Reshaping a minibinder against a bacterial MarR-family regulator

The starting design is a helical minibinder of 65 residues that rests its first and third helices against a bacterial transcriptional regulator of the MarR family.

Target sequence: MDNLKKHSCYCINFRRAANSITKYYDNYLKKAGLTINQFSLLKNILKIEPASVSEIAVKVGLERTTVVRNLKSLFKERLIEDISEKFERNKKVRLTEKGKKTLNSAIPLWEEAQKDIENKIGKENFTNLLKTFDSLNKLDIDN

Starting design: MTMRELMLALYLDKQDIIAANTPESRAEGRELIKVFEGIHNDGSNEPEDRQKAKWYIEDLQEFLQ

The predicted pose of the binder on its target:
């Protein structure tokens, strides 16, 4: 009993669950050539474009290192482009036409993953999970 | 690759270098400064590209301090 509870750390369990669900969504999105992180970036860039790296990081709630690595990949695949003004210090990006088409092809795949997860978790558990996420997102380190 | 595309690629490399902040990324930062110096010092480049290169040199120099 006691040894099993040592491995019941809430932080580690959430991390393991996050890794598992990420792989699950990546599998659904594979047909569109995207990971879930790339999908999330394209979706959110479209909402706020023209978007700086900082604005994107705030919008998606990911660490800057993760955001920059994914932006480099999206740029290499020609899914985003620079739309910053001529003498603007910070680069701003938007989706290319290829980026919009890729996002559009991925949306129904993402919707399938959403539905499948809701079915596997169950409506009551999903509702409780959302409340839990809301509470966790309000945790304050420095107060 | 157009200059606009090249400048975005180099800008993202700068962002990656600064975010990583390892001995390896700091060495990469010193090499990237030389690339931006080449762009800034080449009078055949457009004024906006030369100005951006100057700004990105400043960003990297501040990071390396």
């Amino acid at each position: 009993m006691d040894n099993l509870k040592k491995h019941s750390c809430y932080c580690i369990n959430f991390r393991r669950a996050a890794n598992s669900i990420t792989k699950y969504y990546d599998n659904y999105l594979k047909k569109a050539g995207l990971t879930i992180n790339q999908f999330s970036l394209l979706k959110n860039i479209l909402k706020i474009e023209p978007a700086s790296v900082s604005e994107i990081a705030v919008k998606v709630g990911l660490e800057r290192t993760t955001v920059v690595r994914n932006l480099k990949s999206l740029f290499k695949e020609r899914l985003i482009e620079d739309i910053s003004e001529k003498f603007e210090r910070n680069k701003k990006v938007r989706l290319t036409e290829k980026g919009k088409k890729t996002l559009n092809s991925a949306i129904p795949l993402w919707e399938e993953a959403q539905k499948d997860i809701e079915n596997k978790i169950g409506k009551e558990n999903f509702t409780n999970l959302l409340k839990t996420f809301d509470s966790l997102n309000k945790l304050d380190i420095d107060n | 690759m157009t200059m606009r595309e090249l400048m975005l690629a180099l800008y993202l490399d700068k962002q990656d270098i600064i975010a990583a902040n390892t001995p390896e990324s700091r060495a990469e930062g010193r090499e990237l400064i030389k690339v931006f110096e080449g762009i800034h010092n080449d009078g055949s480049n457009e004024p906006e590209d030369r100005q951006k290169a100057k700004w990105y040199i400043e960003d990297l120099q501040e990071f390396l301090q």

On binder helix 1, L8 and L12 meet a largely nonpolar patch that includes target L71, F75 and V93. Salt bridges surround it: R4 pairs with target D82, E5 with target R78, and D13 and D16 with target K72. Helix 3 follows the target loop from K86 to K91, with W55, Y56, E58 and D59 gathered around target R89.

All structures and binding effects here are predictions from modelled interfaces, not measurements. Each trial alters the working design, meaning the best one so far, and is compared with it. Residues belong to the binder unless marked as the target's.

Trial 1. What happens when R4Q puts a neutral amide near the start of helix 1?

Result: The variant ranks far lower. R4 packs against target D82, forms a salt bridge with it, and hydrogen bonds to the target backbone at D82 and S84. Glutamine keeps only the backbone bond to target D82, which suggests that arginine's charge and reach matter.

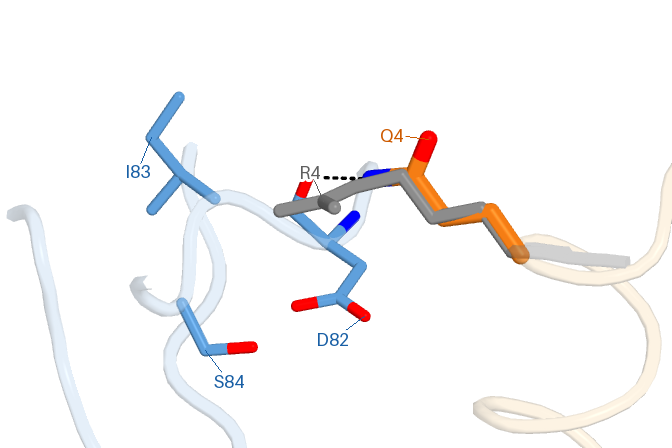
R4Q beside target D82, I83 and S84, with the old side chain in gray, the new one in orange and target residues in blue. In every panel, a dashed line is a polar contact in that particular model; a bond that most other predictions lack is treated as absent in the text.

Trial 2. How does the design respond to Y11R/D13A/E48R/E58D, spread over helices 1 and 3?

Result: Predicted affinity falls sharply. Beforehand, Y11 lies against target N90 and K91, E48 against target K86 and F87, and D13 and E58 pair with target K72 and R89, respectively. The variant cannot be placed reliably, so its contacts are unknown. Added positive charge may suit this basic surface poorly, but no single substitution can be blamed.

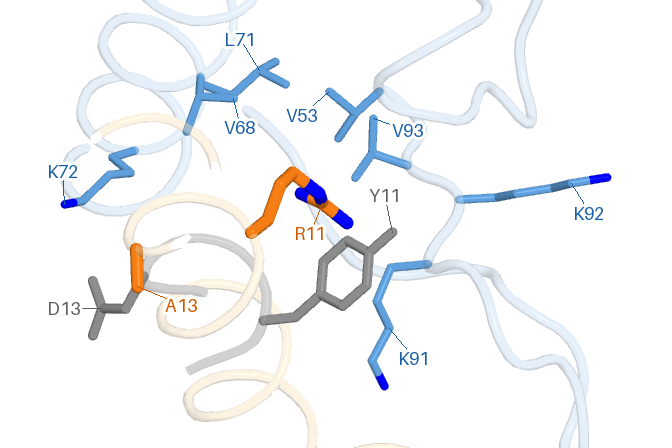
Y11R and D13A, with the variant laid onto the earlier design's pose, near target K72 and K91.

Trial 3. Does L12I, which exchanges one isomer for another in helix 1, make a difference?

Result: It ranks far lower. Leucine touches target L71 and K72, whereas isoleucine reaches only the lysine. Isoleucine branches closer to the backbone, so it probably fills this spot less well despite being similarly hydrophobic.

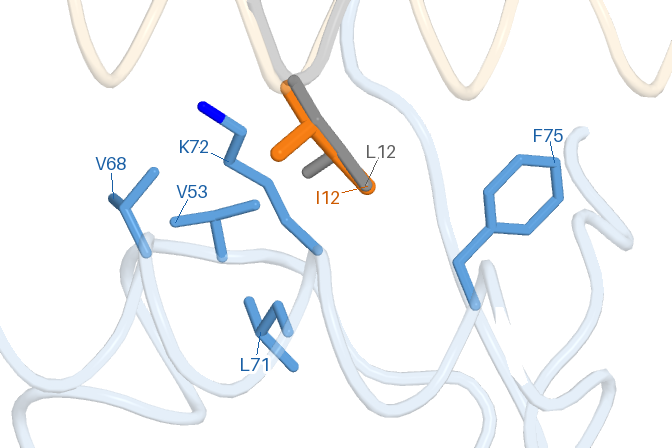
L12I among target V68, L71, K72 and F75.

Trial 4. What comes of A9Q, a longer, polar side chain on helix 1?

Result: The ranking is about the same, and the starting design stays in place. Glutamine rests on target F75 just as alanine does. Elsewhere, K52 loses its hydrogen bond to the backbone of target K86, apparently at little cost.

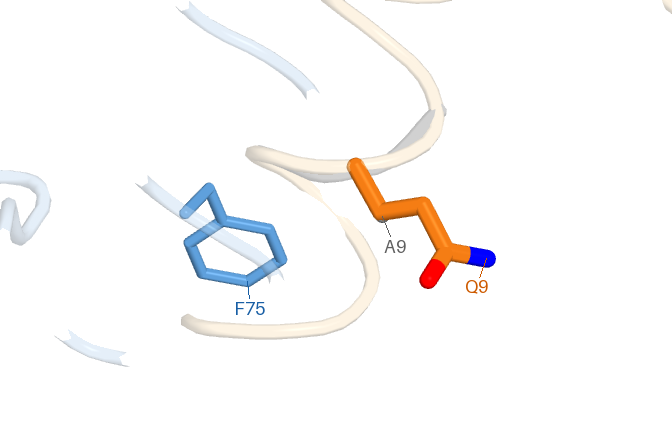
A9Q next to target F75.

Trial 5. What if D16E/K52F/W55Y/Y56W lengthens an acid on helix 1 and changes the rings on helix 3?

Result: Expected affinity is essentially unchanged, and the set is not kept. E16 retains the salt bridge to target K72. F52 trades lysine's backbone hydrogen bond for packing against target E88, R89 and K91. Y55 loses tryptophan's contact with target F87, while W56 shifts its packing from target R89 to K91. Gains and losses may cancel.

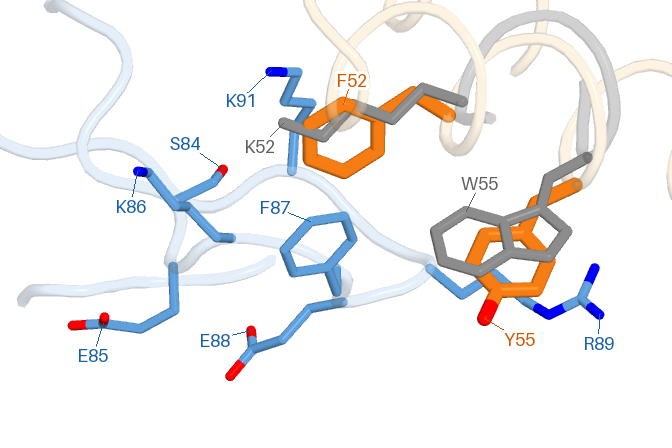
K52F and W55Y along the target loop, including F87, E88, R89 and K91.

Trial 6. How does R4M, with its long but uncharged side chain, compare?

Result: This substitution is expected to reduce affinity greatly. Methionine only grazes target D82, with neither arginine's salt bridge nor its hydrogen bonds. Taken with R4Q, this implies that neither length nor polarity alone replaces the charged guanidinium group.

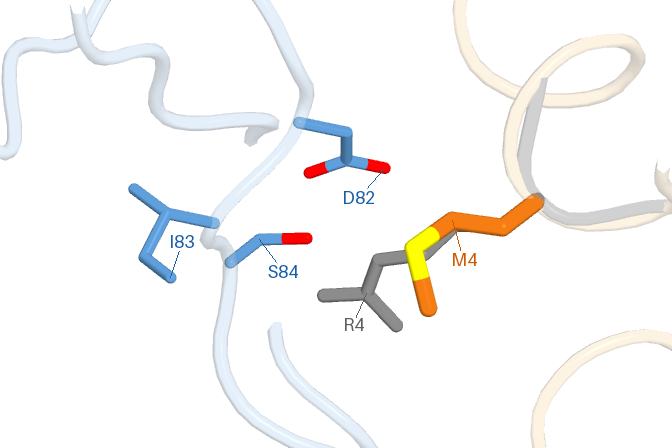
R4M beside target D82, I83 and S84.

Trial 7. Where does R4Q/L8F/V35I/W55S, which alters helices 1, 2 and 3, leave the design?

Result: It ranks far lower, with no dependable bound arrangement. In the working design, L8 nestles among target F75, D82, K91 and V93, W55 lines the target loop, and V35 makes no lasting contact. R4Q is very costly by itself, so the drop says little about the other substitutions.

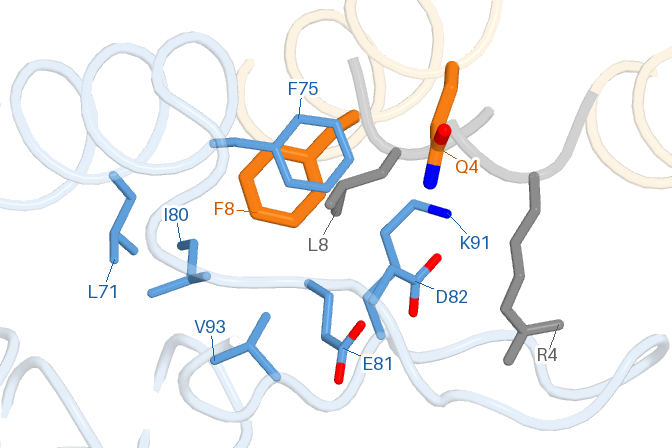
L8F and R4Q with target F75, D82, K91 and V93.

Trial 8. What does D16E do on its own?

Result: It ranks higher and joins the working design. Like aspartate, glutamate lies against target V68 and K72 and forms a salt bridge with the lysine. Nearby, A19 gains contact with target R64. Position 16 keeps the same partners, so the contacts do not fully explain the gain, though the extra methylene may allow a more relaxed geometry.

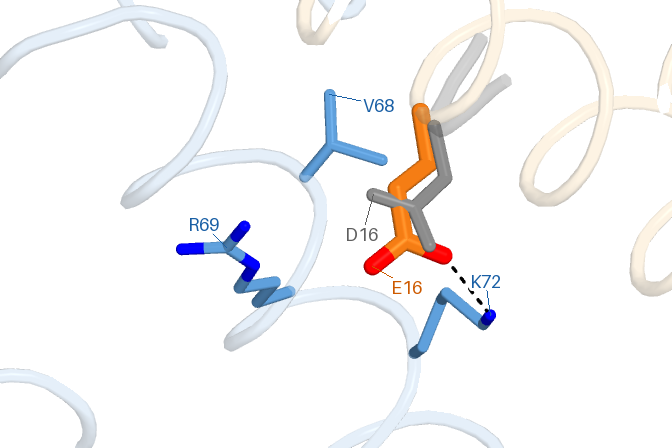
D16E near target V68, R69 and K72.

Trial 9. What follows when E5I replaces an acid on helix 1 with a hydrophobic residue?

Result: A large loss of affinity is predicted. Isoleucine still touches target F75 but cannot make glutamate's salt bridge to target R78. Packing also disappears between R4 and target D82, and between A9 and target F75. The charge pair may help seat this whole end of the helix.

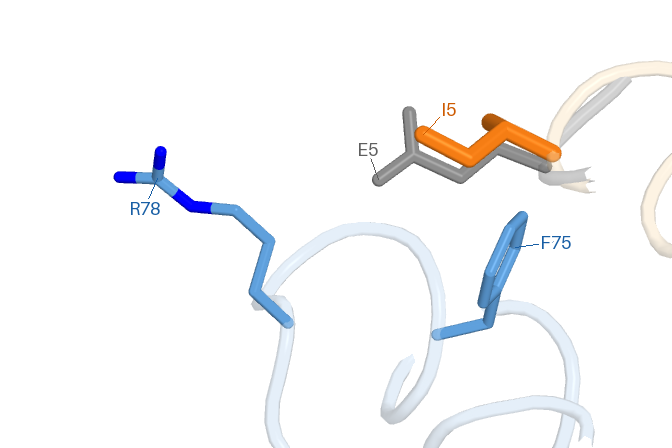
E5I beside target F75 and R78.

Trial 10. How does L8K/D13F/E16D/Y56W fare?

Result: The combination ranks far lower, and its position on the target is uncertain. It puts a charge where L8 meets nonpolar residues, removes the acid of D13 that pairs with target K72, reverses D16E, and replaces the tyrosine bonded to the backbone of target R89. Burying a lysine is a plausible cost, though it is not isolated here.

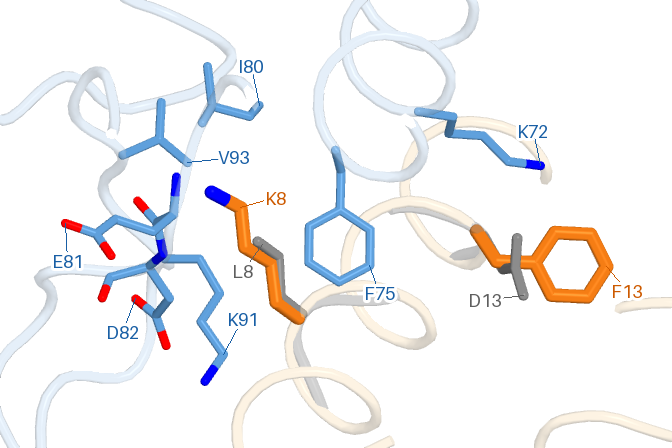
L8K and D13F, with the variant laid onto the earlier design's pose, near target K72, F75 and V93.

Trial 11. What is the effect of A9Y, which sets an aromatic ring beside target F75?

Result: It is expected to reduce affinity. Tyrosine keeps alanine's contact with target F75 and also reaches target K72 and K76, so lost contacts do not explain the outcome. A bulky, rigid ring may fit awkwardly where the more flexible glutamine is tolerated.

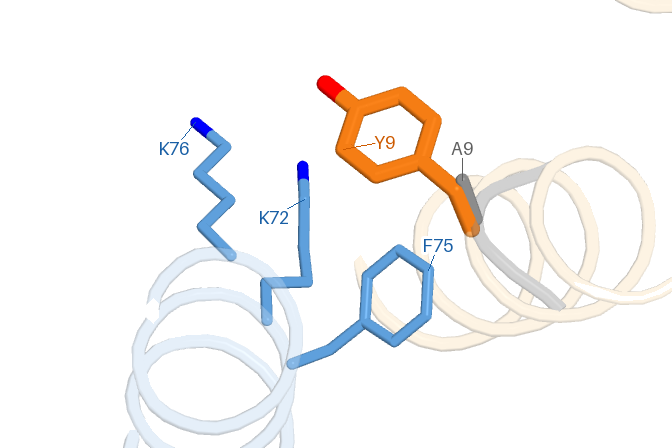
A9Y with target K72, F75 and K76.

Trial 12. What happens when K52M removes a positive charge from helix 3?

Result: The substitution is expected to enhance affinity, and it is carried forward with D16E. In the working design, K52 hydrogen bonds to the target backbone at E85 and K86 but sits close to the like charge of target K91. Methionine gives up those bonds and packs against that lysine instead. Relief of repulsion probably outweighs the lost bonds.

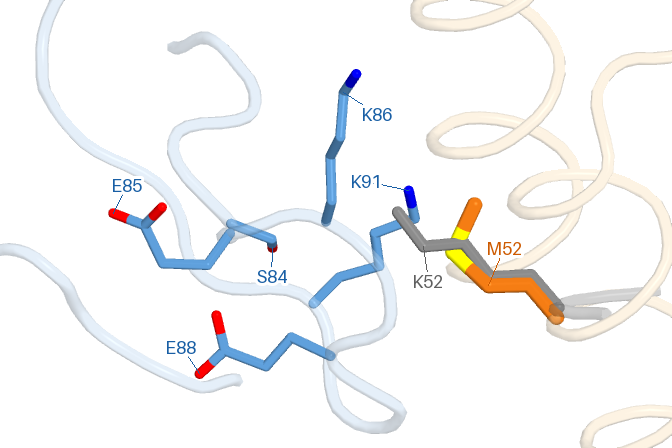
K52M near target E85, K86 and K91.

Trial 13. How do the changes of size and charge in L8W/L12V/Q15Y/Y56D play out?

Result: The variant ranks far lower and has no trustworthy placement. It enlarges L8 in the nonpolar patch, shortens L12 beside target L71, puts a ring where Q15 meets target V68, and removes the ring of Y56 from target R89. Valine branches as isoleucine does and may share its difficulty at position 12, but any of these changes could contribute.

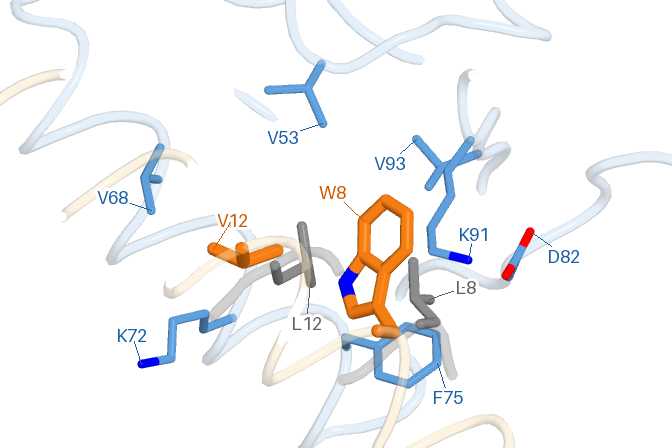
L8W and L12V among target V68, K72, F75 and V93.

Trial 14. What does Y11G/D13L/A20L/D59S bring?

Result: Computed affinity drops steeply, and no clear binding geometry emerges. The set removes the ring that Y11 lays against target N90 and K91, along with the acids that D13 and D59 offer to target K72 and R89. A20 only skims target T65 beforehand. Glycine may also loosen helix 1, although the effects cannot be separated.

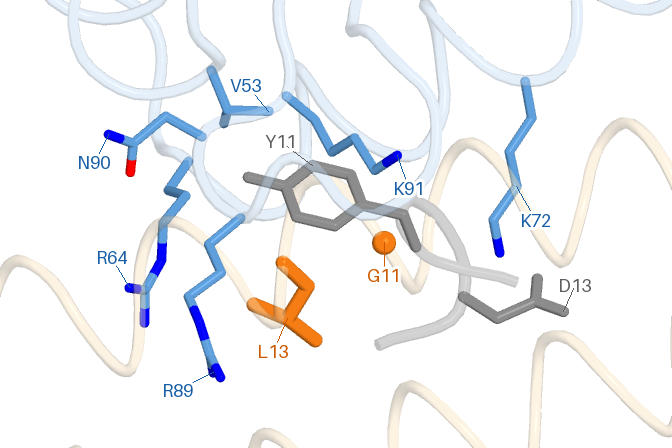
Y11G and D13L with target K72, N90 and K91.

Trial 15. What if L6F/A20E/P47D/M52Y adds rings and acids to helices 1 and 3?

Result: It ranks higher, and the whole set enters the working design. Where alanine hardly meets the target, E20 forms a salt bridge with target R69. Y52 exchanges methionine's contact with target K91 for packing against target F87 and a hydrogen bond to its backbone, to which E48 now bonds as well. Position 6 still has no steady contact, and position 47 still just brushes target F87. E20 and Y52 offer plausible explanations, but neither is tested alone.

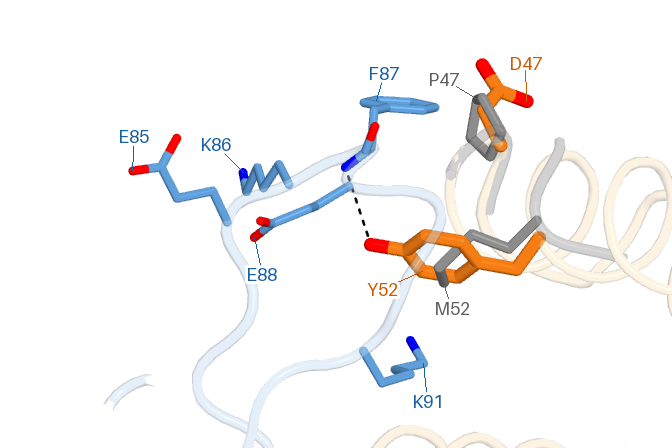
M52Y and P47D along the target loop, including K86, F87 and K91.

Trial 16. How does W55S, a much smaller side chain on helix 3, behave by itself?

Result: The design ranks lower. Tryptophan packs against target F87 and R89, and its backbone hydrogen bonds to the arginine. Serine keeps only the packing with target R89, and the salt bridge from E58 to that residue also goes. The broad ring seems to help hold the loop against helix 3.

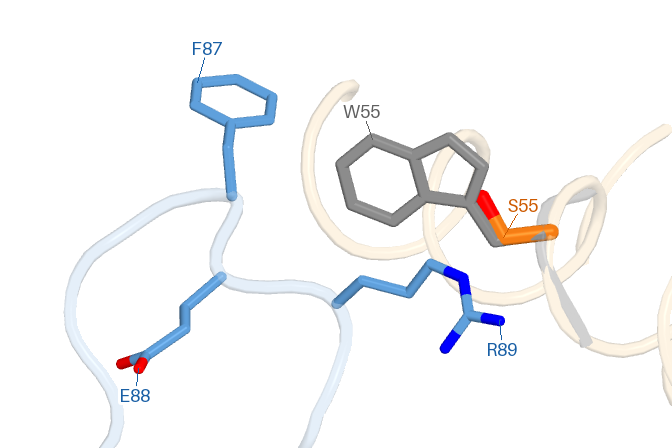
W55S beside target F87, E88 and R89.

Trial 17. What comes of M7F/L8F/A9F/Y52M, with its run of phenylalanines on helix 1?

Result: Together these are expected to reduce affinity. F7 loses methionine's faint touch on target K91, F8 keeps leucine's partners except target E81, and F9 spreads onto target K72 and K76 as tyrosine does. M52 gives up the packing and hydrogen bond at target F87. Crowding on helix 1 and a looser hold on the loop could both contribute.

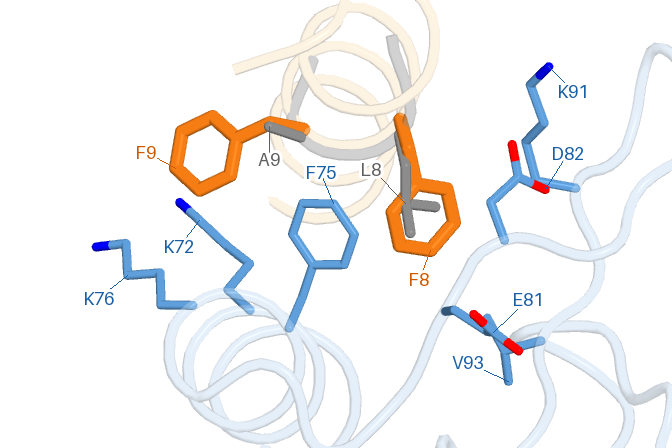
L8F and A9F among target K72, F75, K76 and V93.

Trial 18. Does A9M, a flexible hydrophobic substitution, change the picture?

Result: It ranks about level with the working design and is not adopted. Methionine, like alanine, contacts only target F75. This fits the idea that position 9 accepts flexible side chains without benefiting from them.

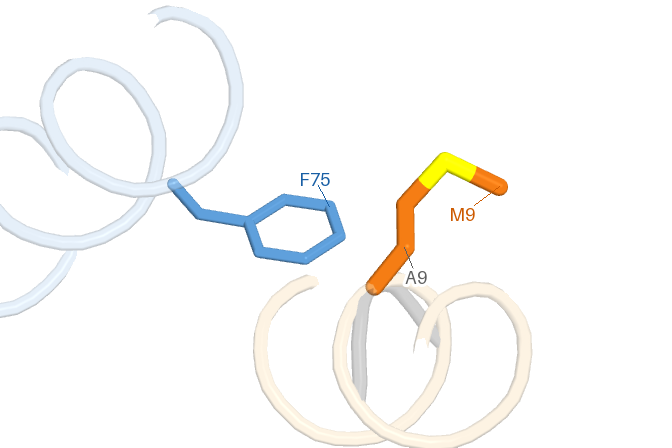
A9M next to target F75.

The best design overall is the one from trial 15. It carries L6F/D16E/A20E/P47D/K52Y relative to the start, ranks far higher than the starting design, and has a confidently predicted interface.

Final design: MTMREFMLALYLDKQEIIAENTPESRAEGRELIKVFEGIHNDGSNEDEDRQYAKWYIEDLQEFLQ

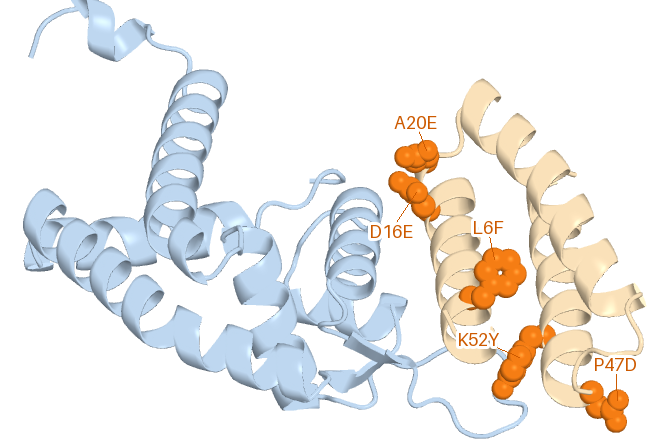
The whole final complex, with the target in pale blue, the binder in pale orange and side chains that differ from the start as orange spheres.

On helix 1, the predictions favor a closely fitted hydrophobic center bordered by complementary charges. The clearest preferences are arginine at position 4 for target D82 and the neighboring backbone, glutamate at 5 for target R78, and leucine at 12 for target L71. Glutamate is preferred to aspartate at 16, facing target K72. L8 in the nonpolar patch, Y11 against target N90 and K91, and acids at 13 and 20 for target K72 and R69 also belong to the favored interface, although their evidence comes only from combined substitutions.

On helix 3, the predictions favor aromatic side chains along the target loop, notably tryptophan at 55, with Y56, E58 and D59 retained around target R89. Position 52 appears to suit an uncharged residue: methionine ranks above lysine, and tyrosine features in the best design. The changes to avoid are neutralizing position 4 or 5, branching near the backbone at 12, placing an aromatic ring at 9, shrinking 55 to serine, and setting a positive charge beside target K91.